Mutating a minibinder against HisH

A tryptophan on a beta strand, with tyrosines for neighbors, marks the site on our target, the imidazole glycerol phosphate synthase subunit HisH. The binder is a 68-residue miniprotein. Every structure and binding outcome here is a computer prediction, not a measurement.

Target sequence: MKIGVVNNSLGNVGSVLSALDFYNYNVELAKTPESIINSDVIVLGGVGNFKTAVKRLKTLNLWDTINEEVLDNKKPVLGICLGMQLFADVSYEDGKTEGFGWIEGEVEKIPNKDVRVPHIGWNIVKPVDVSLFTGMLYSYFYYMHSYHFVPDDKSVVIAYTPYGNLNIVASVRKDNIIGVQFHPEKSQRDGLRLFKNILEDIR

Starting binder: QTLEELLMEYREAYNEAVDMYFDENGFDYDGDDDFDDEDYPDLQEYILEYFLENHPELYERMIALELI

Co-folded model of the target and the binder:
Amino acid sequence: MKIGVVNNSLGNVGSVLSALDFYNYNVELAKTPESIINSDVIVLGGVGNFKTAVKRLKTLNLWDTINEEVLDNKKPVLGICLGMQLFADVSYEDGKTEGFGWIEGEVEKIPNKDVRVPHIGWNIVKPVDVSLFTGMLYSYFYYMHSYHFVPDDKSVVIAYTPYGNLNIVASVRKDNIIGVQFHPEKSQRDGLRLFKNILEDIR
Amino acid sequence: QTLEELLMEYREAYNEAVDMYFDENGFDYDGDDDFDDEDYPDLQEYILEYFLENHPELYERMIALELI
């Protein structure tokens, strides 16, 4: 099983590669349409700005290939943080930017009435569907984001995280499309276990 | 102390450091302004200093166990 890691922004790609290498997965940076097509699984990583990430993927000529492989060829995809947000129809970060539209919904700023935005630090993840979260010790994962995904269909949500009066969508699944808002690559033992659980489920 | 107790202690201290960083910098989070990772250039250095000053034994144990 060959894992193609797409770097849609500068940031966490080294940590993702190190986490996957921990289990001796066959992993590489997917820098071309051909490398995406030849991958068995796509990992969309990244942190930071939604609009910049979309522009980067289009400039690198990767956007259409990723979209076709996921939708038409049902290639499994794991979206991490910004990578999960790219599943949405639209983000309101720095205006209005269309995402892949794989999971209907919107990316919106976290309401900051009663909590600090950005959401940075360790927080509990509470599964609705426990199947990918087996073997967790505490289910605490690392967050770093100011925007969150709000899907139209709540049945795609497989985990939530409490943050003030809000339940942040921590993880989603729709067929071959899996996303997490947190950073499993920075979440120590439970993060490493989650990568294994997801990749074994895909296999 | 179990590994699980150590990790929870570390995570609580980490979150305290993040809260202190934003309290000292006076960020107003009720506004419409966006923040990204580029807006927090000194956060990781602040967290390190927080651990060295307030949780030095915890920090040393995390390093010794190669958890950080």

That tryptophan is the target's W122, and all other residue numbers above 100 also belong to the target. The binder's first helix lays R11, Y14 and N15 against it, while the following loop and second helix reach N112, P118, I120 and M144. Each step mutates the incumbent, meaning the best binder so far, and is compared with it.

Step 1 is R11H/G31S. R11 rests on W122 and Y140 and hydrogen-bonds to Q188, while G31, in the loop, makes a backbone hydrogen bond to N112. With these mutations the binder is predicted to bind more strongly, and it becomes the incumbent. H11 keeps W122 and Q188 and trades Y140 for Y138, adding a hydrogen bond there. S31 has no lasting contact. A compact polar ring may suit this aromatic patch, though neither mutation is tested alone.

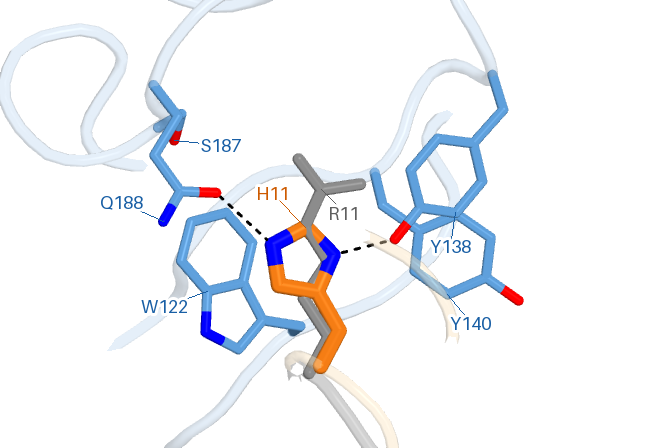
R11H, with the old side chain in gray, the new in orange, and target W122, Y138, Y140, S187 and Q188 in blue. Each close-up shows one of several predicted models, with close polar atoms joined by dashes; only those that persist from model to model count as bonds in the text.

Step 2 is E4K/D33K/D36T/Y40L. E4, early in the first helix, touches L137 and Y138. Y40, in the second, lies against P118, I120 and M144, and the two loop aspartates have no regular partner. The modelled complex is likely tighter, so all four mutations are kept. K4 has the same neighbors as E4, L40 retains only M144, and K33 and T36 stay free. These contacts do not explain the gain.

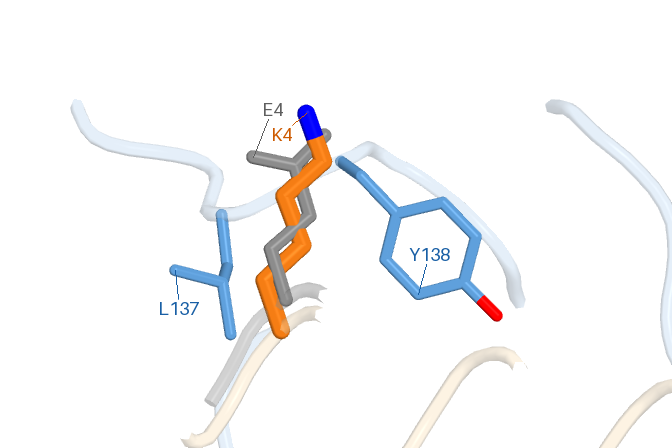
E4K beside target L137 and Y138.

Step 3 is K4E/Y29A. K4 sits on L137 and Y138, and loop residue Y29 on D114 and V115. One would expect this variant to bind about as tightly as the incumbent, which stays. Both new residues keep those partners, suggesting that the ring at position 29 is dispensable.

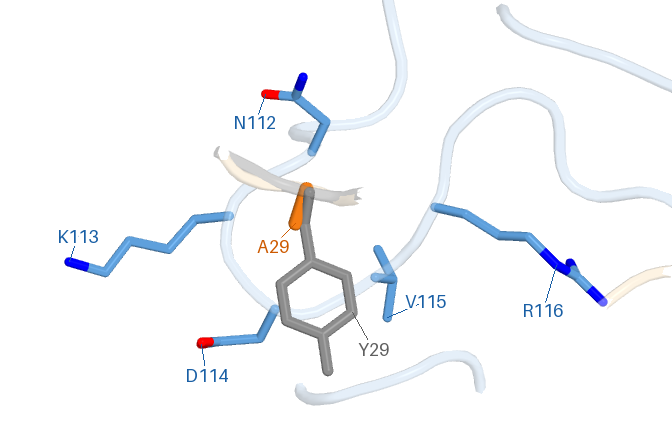
Y29A along target residues N112 to R116.

Step 4 is L7F/D19K/F35Y/L40T. L7 touches Q188, D19 forms a salt bridge with R116, F35 covers P118 and I120, and L40 meets M144. The change is predicted to hurt binding greatly and is dropped. F7 moves to Y138, the salt bridge disappears, Y35 loses I120 and T40 disengages. H11 also loses both hydrogen bonds. Lysine facing arginine and reduced nonpolar contact are both plausible costs.

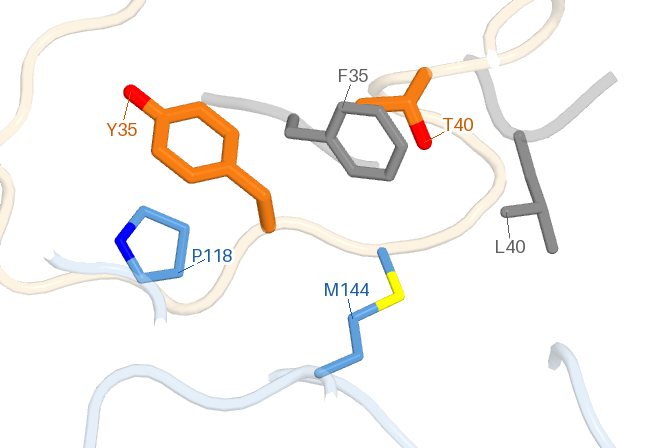
F35Y/L40T near target P118 and M144, with the old binder overlaid on the new pose.

Step 5 is K4L/N15E. K4 contacts L137 and Y138, while N15 leans on W122 and hydrogen-bonds to its backbone. In the model, the pair yields a much looser binder and is discarded. L4 keeps only Y138, and E15 leaves W122, merely grazing R116. An amide can donate a hydrogen bond and a carboxylate cannot, which may account for part of the loss.

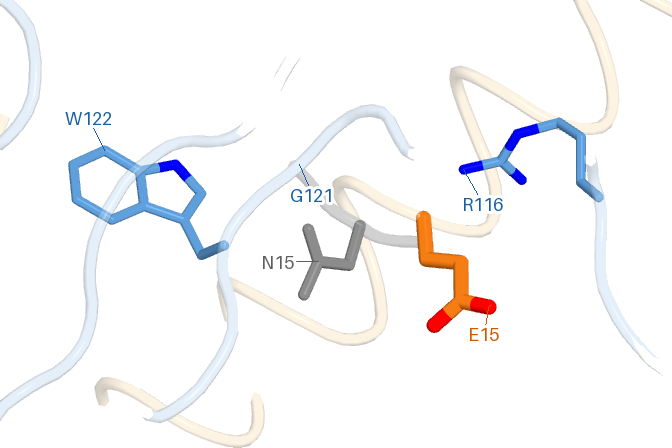
N15E with target R116, G121 and W122.

Step 6 is K4E/D34E. K4 lies against L137 and Y138, and loop residue D34 just reaches K109. So mutated, the binder is expected to bind about as strongly, and the incumbent stands. E4 keeps both contacts and E34 forms a salt bridge with K109. Perhaps that pairing only repays the cost of taking two charges away from water.

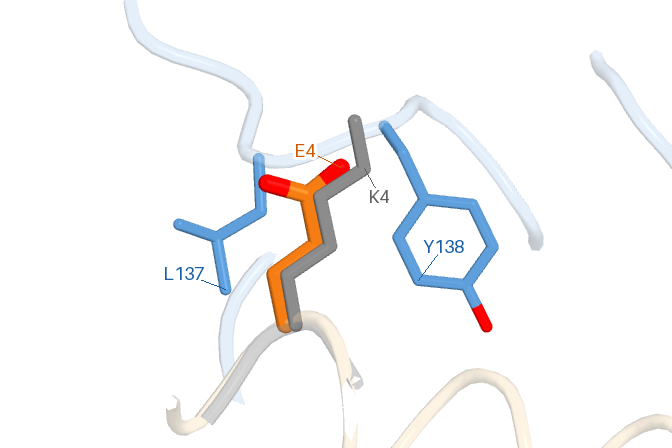
K4E beside target L137 and Y138.

Step 7 is Y29A/D30G. Y29 rests on D114 and V115, and D30 brushes N112. The predicted complex is likely tighter, making this the new incumbent. A29 keeps its partners, G30 and N112 bond backbone to backbone, and S31 gains a backbone hydrogen bond to N112. D34 now pairs with K109, and V18 meets R116. Glycine's flexibility may let the loop settle against the target. That would fit Y29A showing no benefit in step 3, although D30G is not tested alone.

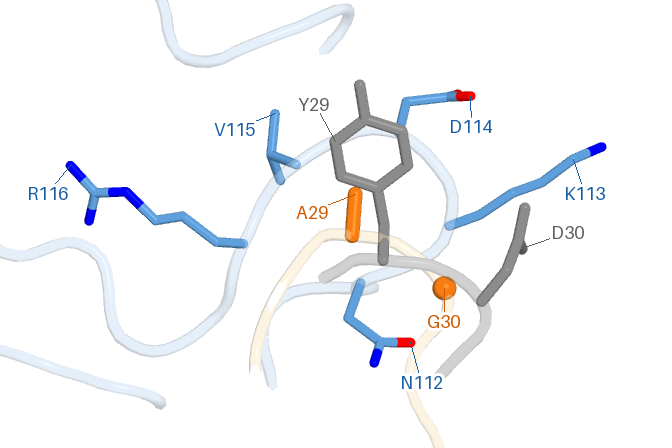
Y29A/D30G along target residues N112 to R116.

Step 8 is M8K/F27L. M8 touches Y138 and F27 skims R116. One would expect binding about as tight as before, and the incumbent remains. K8 and L27 reproduce those contacts, with lysine's hydrocarbon stem perhaps standing in for methionine.

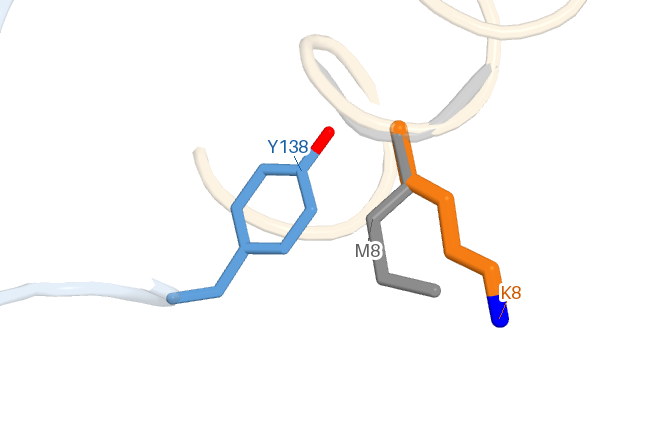
M8K next to target Y138.

Step 9 is M8K/P41V. M8 lies on Y138, while P41, in the second helix, has no consistent contact. The change is predicted to be neutral and is not kept. K8 only grazes Y138 and V41 stays free. The V18–R116, F22–I120 and D34–K109 contacts lapse, suggesting that they are not essential.

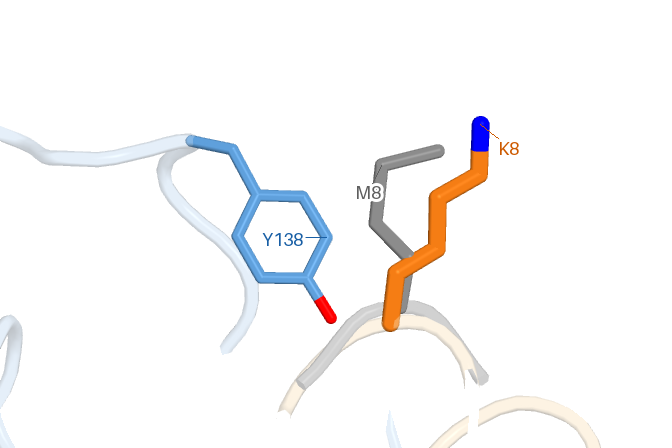
M8K with target Y138.

Step 10 is L7H/F22Y/A29L/L43Q. L7 meets Q188, F22 spans R116, P118 and I120, A29 touches D114 and V115, and L43 rests on I120. The set yields a far looser predicted binder and is rejected. H7 shifts to Y138, which loses its hydrogen bond with H11. Y22 bonds to the P118 backbone and L29 gains neighbors, but both Y22 and Q43 let go of I120. Added polarity around that isoleucine may be part of the cost.

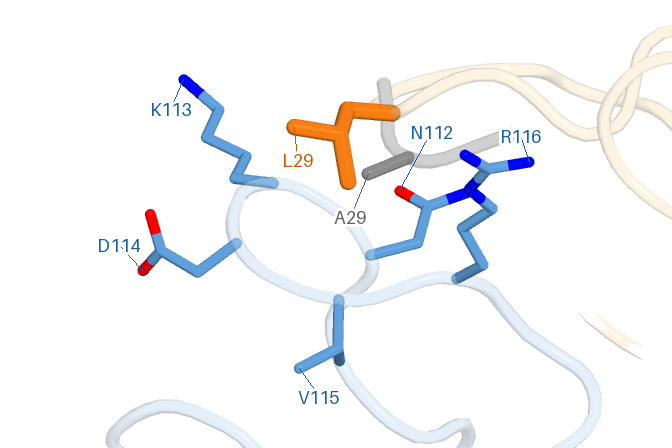
A29L along target residues N112 to R116.

Step 11 is H11W/A29W/S31L/L67D. H11 sits on W122 and hydrogen-bonds to Y138 and Q188. A29 touches D114 and V115, while S31 and the tail residue L67 make backbone hydrogen bonds to N112 and Q188, respectively. With these mutations the binder is predicted to bind far less strongly, so they are dropped. The binder shifts on the target and those hydrogen bonds vanish, although W11 lies among the aromatics and W29 finds V117 and P118. The larger side chains may not fit the earlier arrangement.

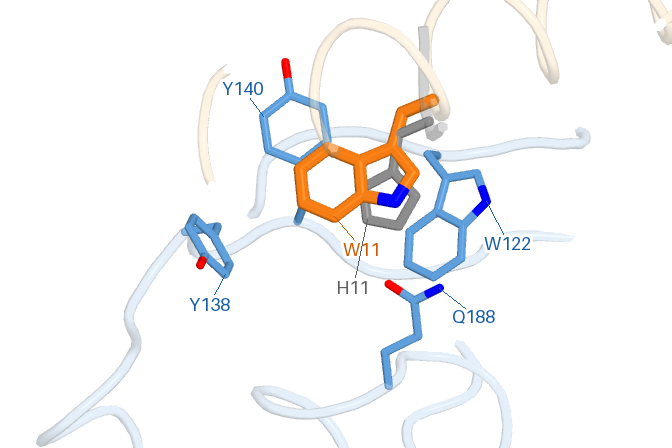
H11W among target W122, Y138, Y140 and Q188.

Step 12 is L52I/I63K, at positions in the second and third helices that do not engage the target. The modelled complex is likely no tighter or looser, and the incumbent stays. Neither new residue joins the interface, which probably explains the tolerance.

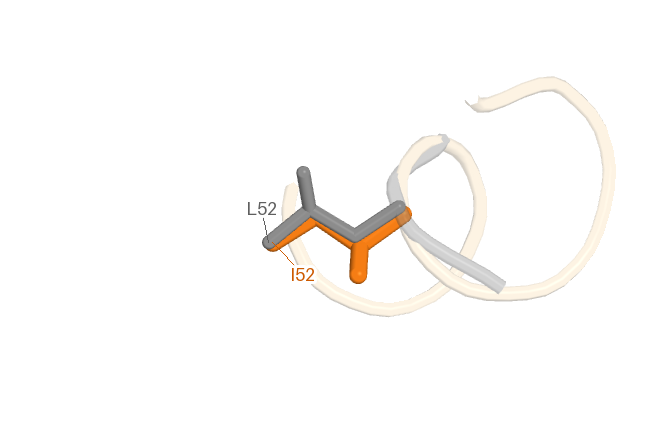
L52I, with no target residue near enough to draw.

Step 13 is K4E/P41A. K4 touches L137 and Y138, and P41 has no regular partner. One would expect this variant to bind about as tightly, and it is set aside. E4 keeps both neighbors, A41 stays free, and the same contacts lapse as in step 9. The sign of the charge at position 4 again seems unimportant.

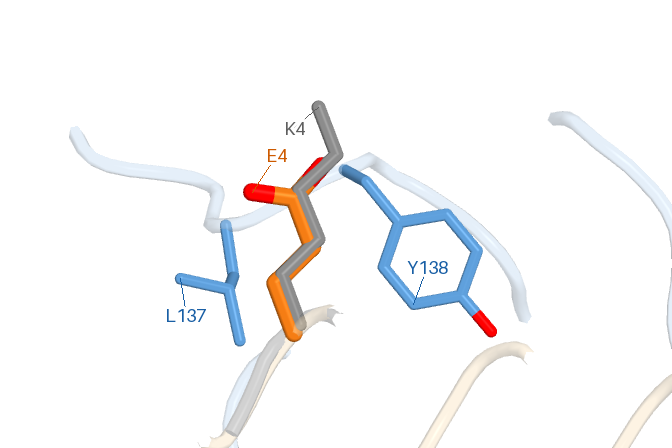
K4E with target L137 and Y138.

Step 14 is L7E/N15Y. L7 rests on Q188, and N15 holds the W122 backbone. The change is computed to hurt binding badly and is discarded. E7 keeps Q188 and adds a salt bridge with R189, but Y15 loses W122 and scarcely reaches I120. Tyrosine is probably too bulky to replace the small amide, though E7 may share the blame.

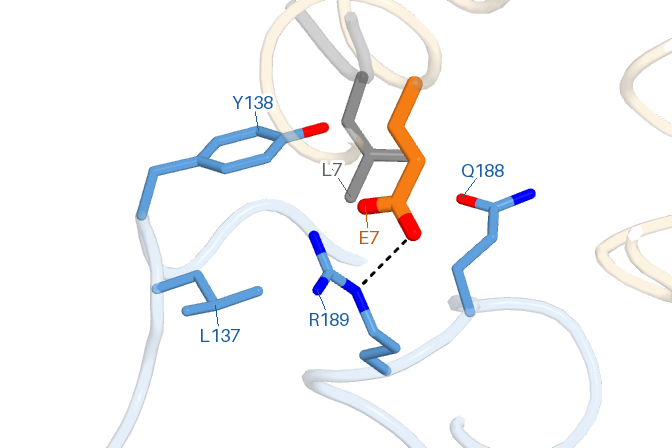
L7E near target L137, Y138, Q188 and R189.

Step 15 is L7M/F22S/F35V/L67V. Both leucines contact Q188, both phenylalanines cover P118 and I120, and F22 also meets R116. The set yields a much looser binder in the model and is not kept. M7 moves to L137, V67 loses the backbone hydrogen bond, S22 only brushes R116, and V35 retains just P118. Stripping two rings from a hydrophobic patch is a plausible cause.

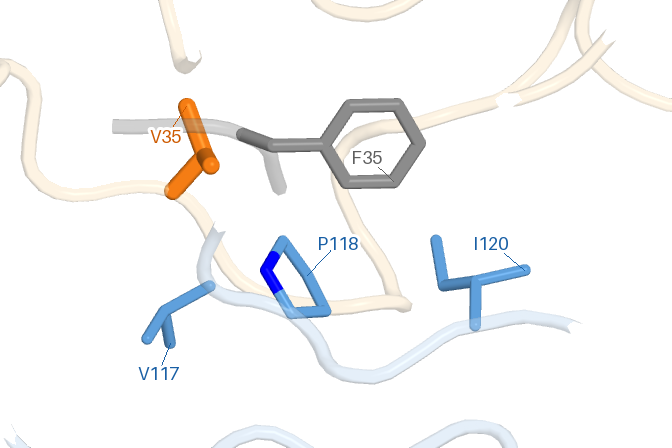
F35V beside target V117, P118 and I120.

Step 16 is Y10F/N15V/F27V/L67G. Y10 lightly touches W122 and Q188, F27 skims R116, and N15 and L67 hydrogen-bond to W122 and Q188, respectively. So mutated, the binder is expected to bind far less strongly, and the incumbent holds. F10 settles on W122, and V27 and several binder aspartates gain polar contacts with R116. These apparently cannot offset the losses, which include the hydrogen bonds at positions 15 and 67.

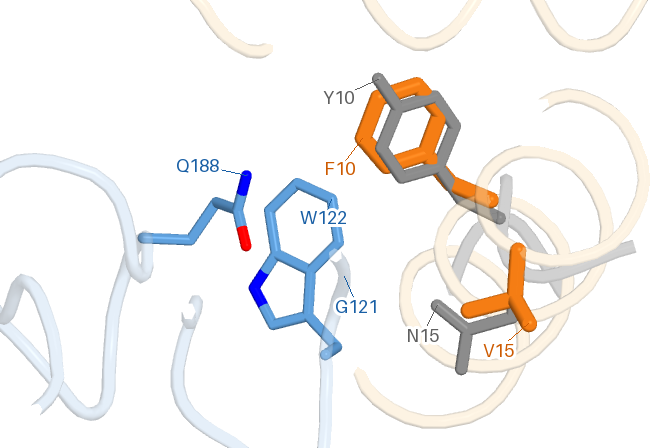
N15V/Y10F with target G121, W122 and Q188.

Step 17 is K4A/N15Q/V18I/L40V. K4 touches L137 and Y138, N15 bonds to W122, V18 meets R116 and I120, and L40 lies on M144. The predicted complex is likely looser, so the incumbent stays. A4, I18 and V40 each give up some contact, and Y14 loses its hydrogen bond to Y142. Q15 preserves the bond to the W122 backbone, which may be why this loss is milder than in the other steps that replace N15.

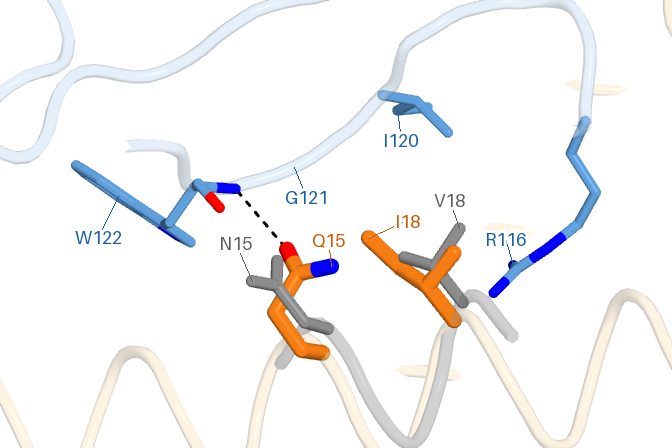
N15Q/V18I with target R116, I120, G121 and W122.

The best design overall is the incumbent from step 7. It carries E4K/R11H/Y29A/D30G/G31S/D33K/D36T/Y40L and is predicted to bind far better than the start, with a confidently modelled interface.

Final binder: QTLKELLMEYHEAYNEAVDMYFDENGFDAGSDKDFTDEDLPDLQEYILEYFLENHPELYERMIALELI

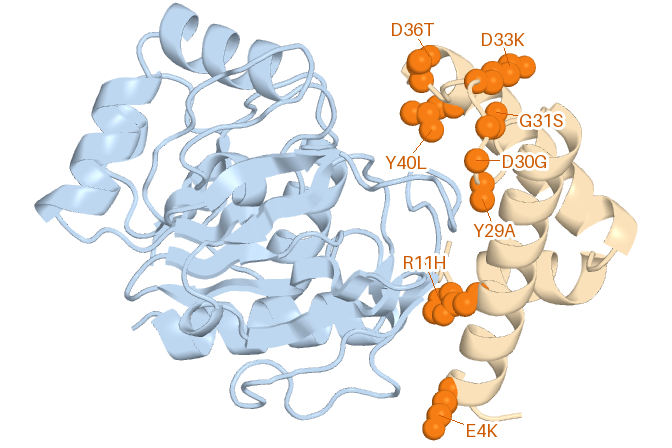
The final complex, with the target in pale blue, the binder in pale orange and the mutated side chains as orange spheres.

Against this target, the predictions favor a helix that both covers and hydrogen-bonds to the W122 region: histidine at 11 for Y138 and Q188, tyrosine at 14 for Y142, and asparagine at 15 for the W122 backbone. They favor nonpolar cover for P118, I120 and M144 from the binder's V18, F22, F35, L40 and L43, with D19 facing R116 and leucines 7 and 67 beside Q188. Small residues at 29 to 31 appear to suit the target loop around N112. Much of this is inferred from mutations made in groups.

Binder position 4 accepts either charge, and positions 8, 41, 52 and 63 tolerate the substitutions tried. The predictions argue against losing the amide at 15, adding bulk at 11, 29 and 31 together, placing a positive charge at 19, or making the cover over I120 smaller or more polar. New salt bridges elsewhere do not rescue predicted binding in the variants that lose these central contacts.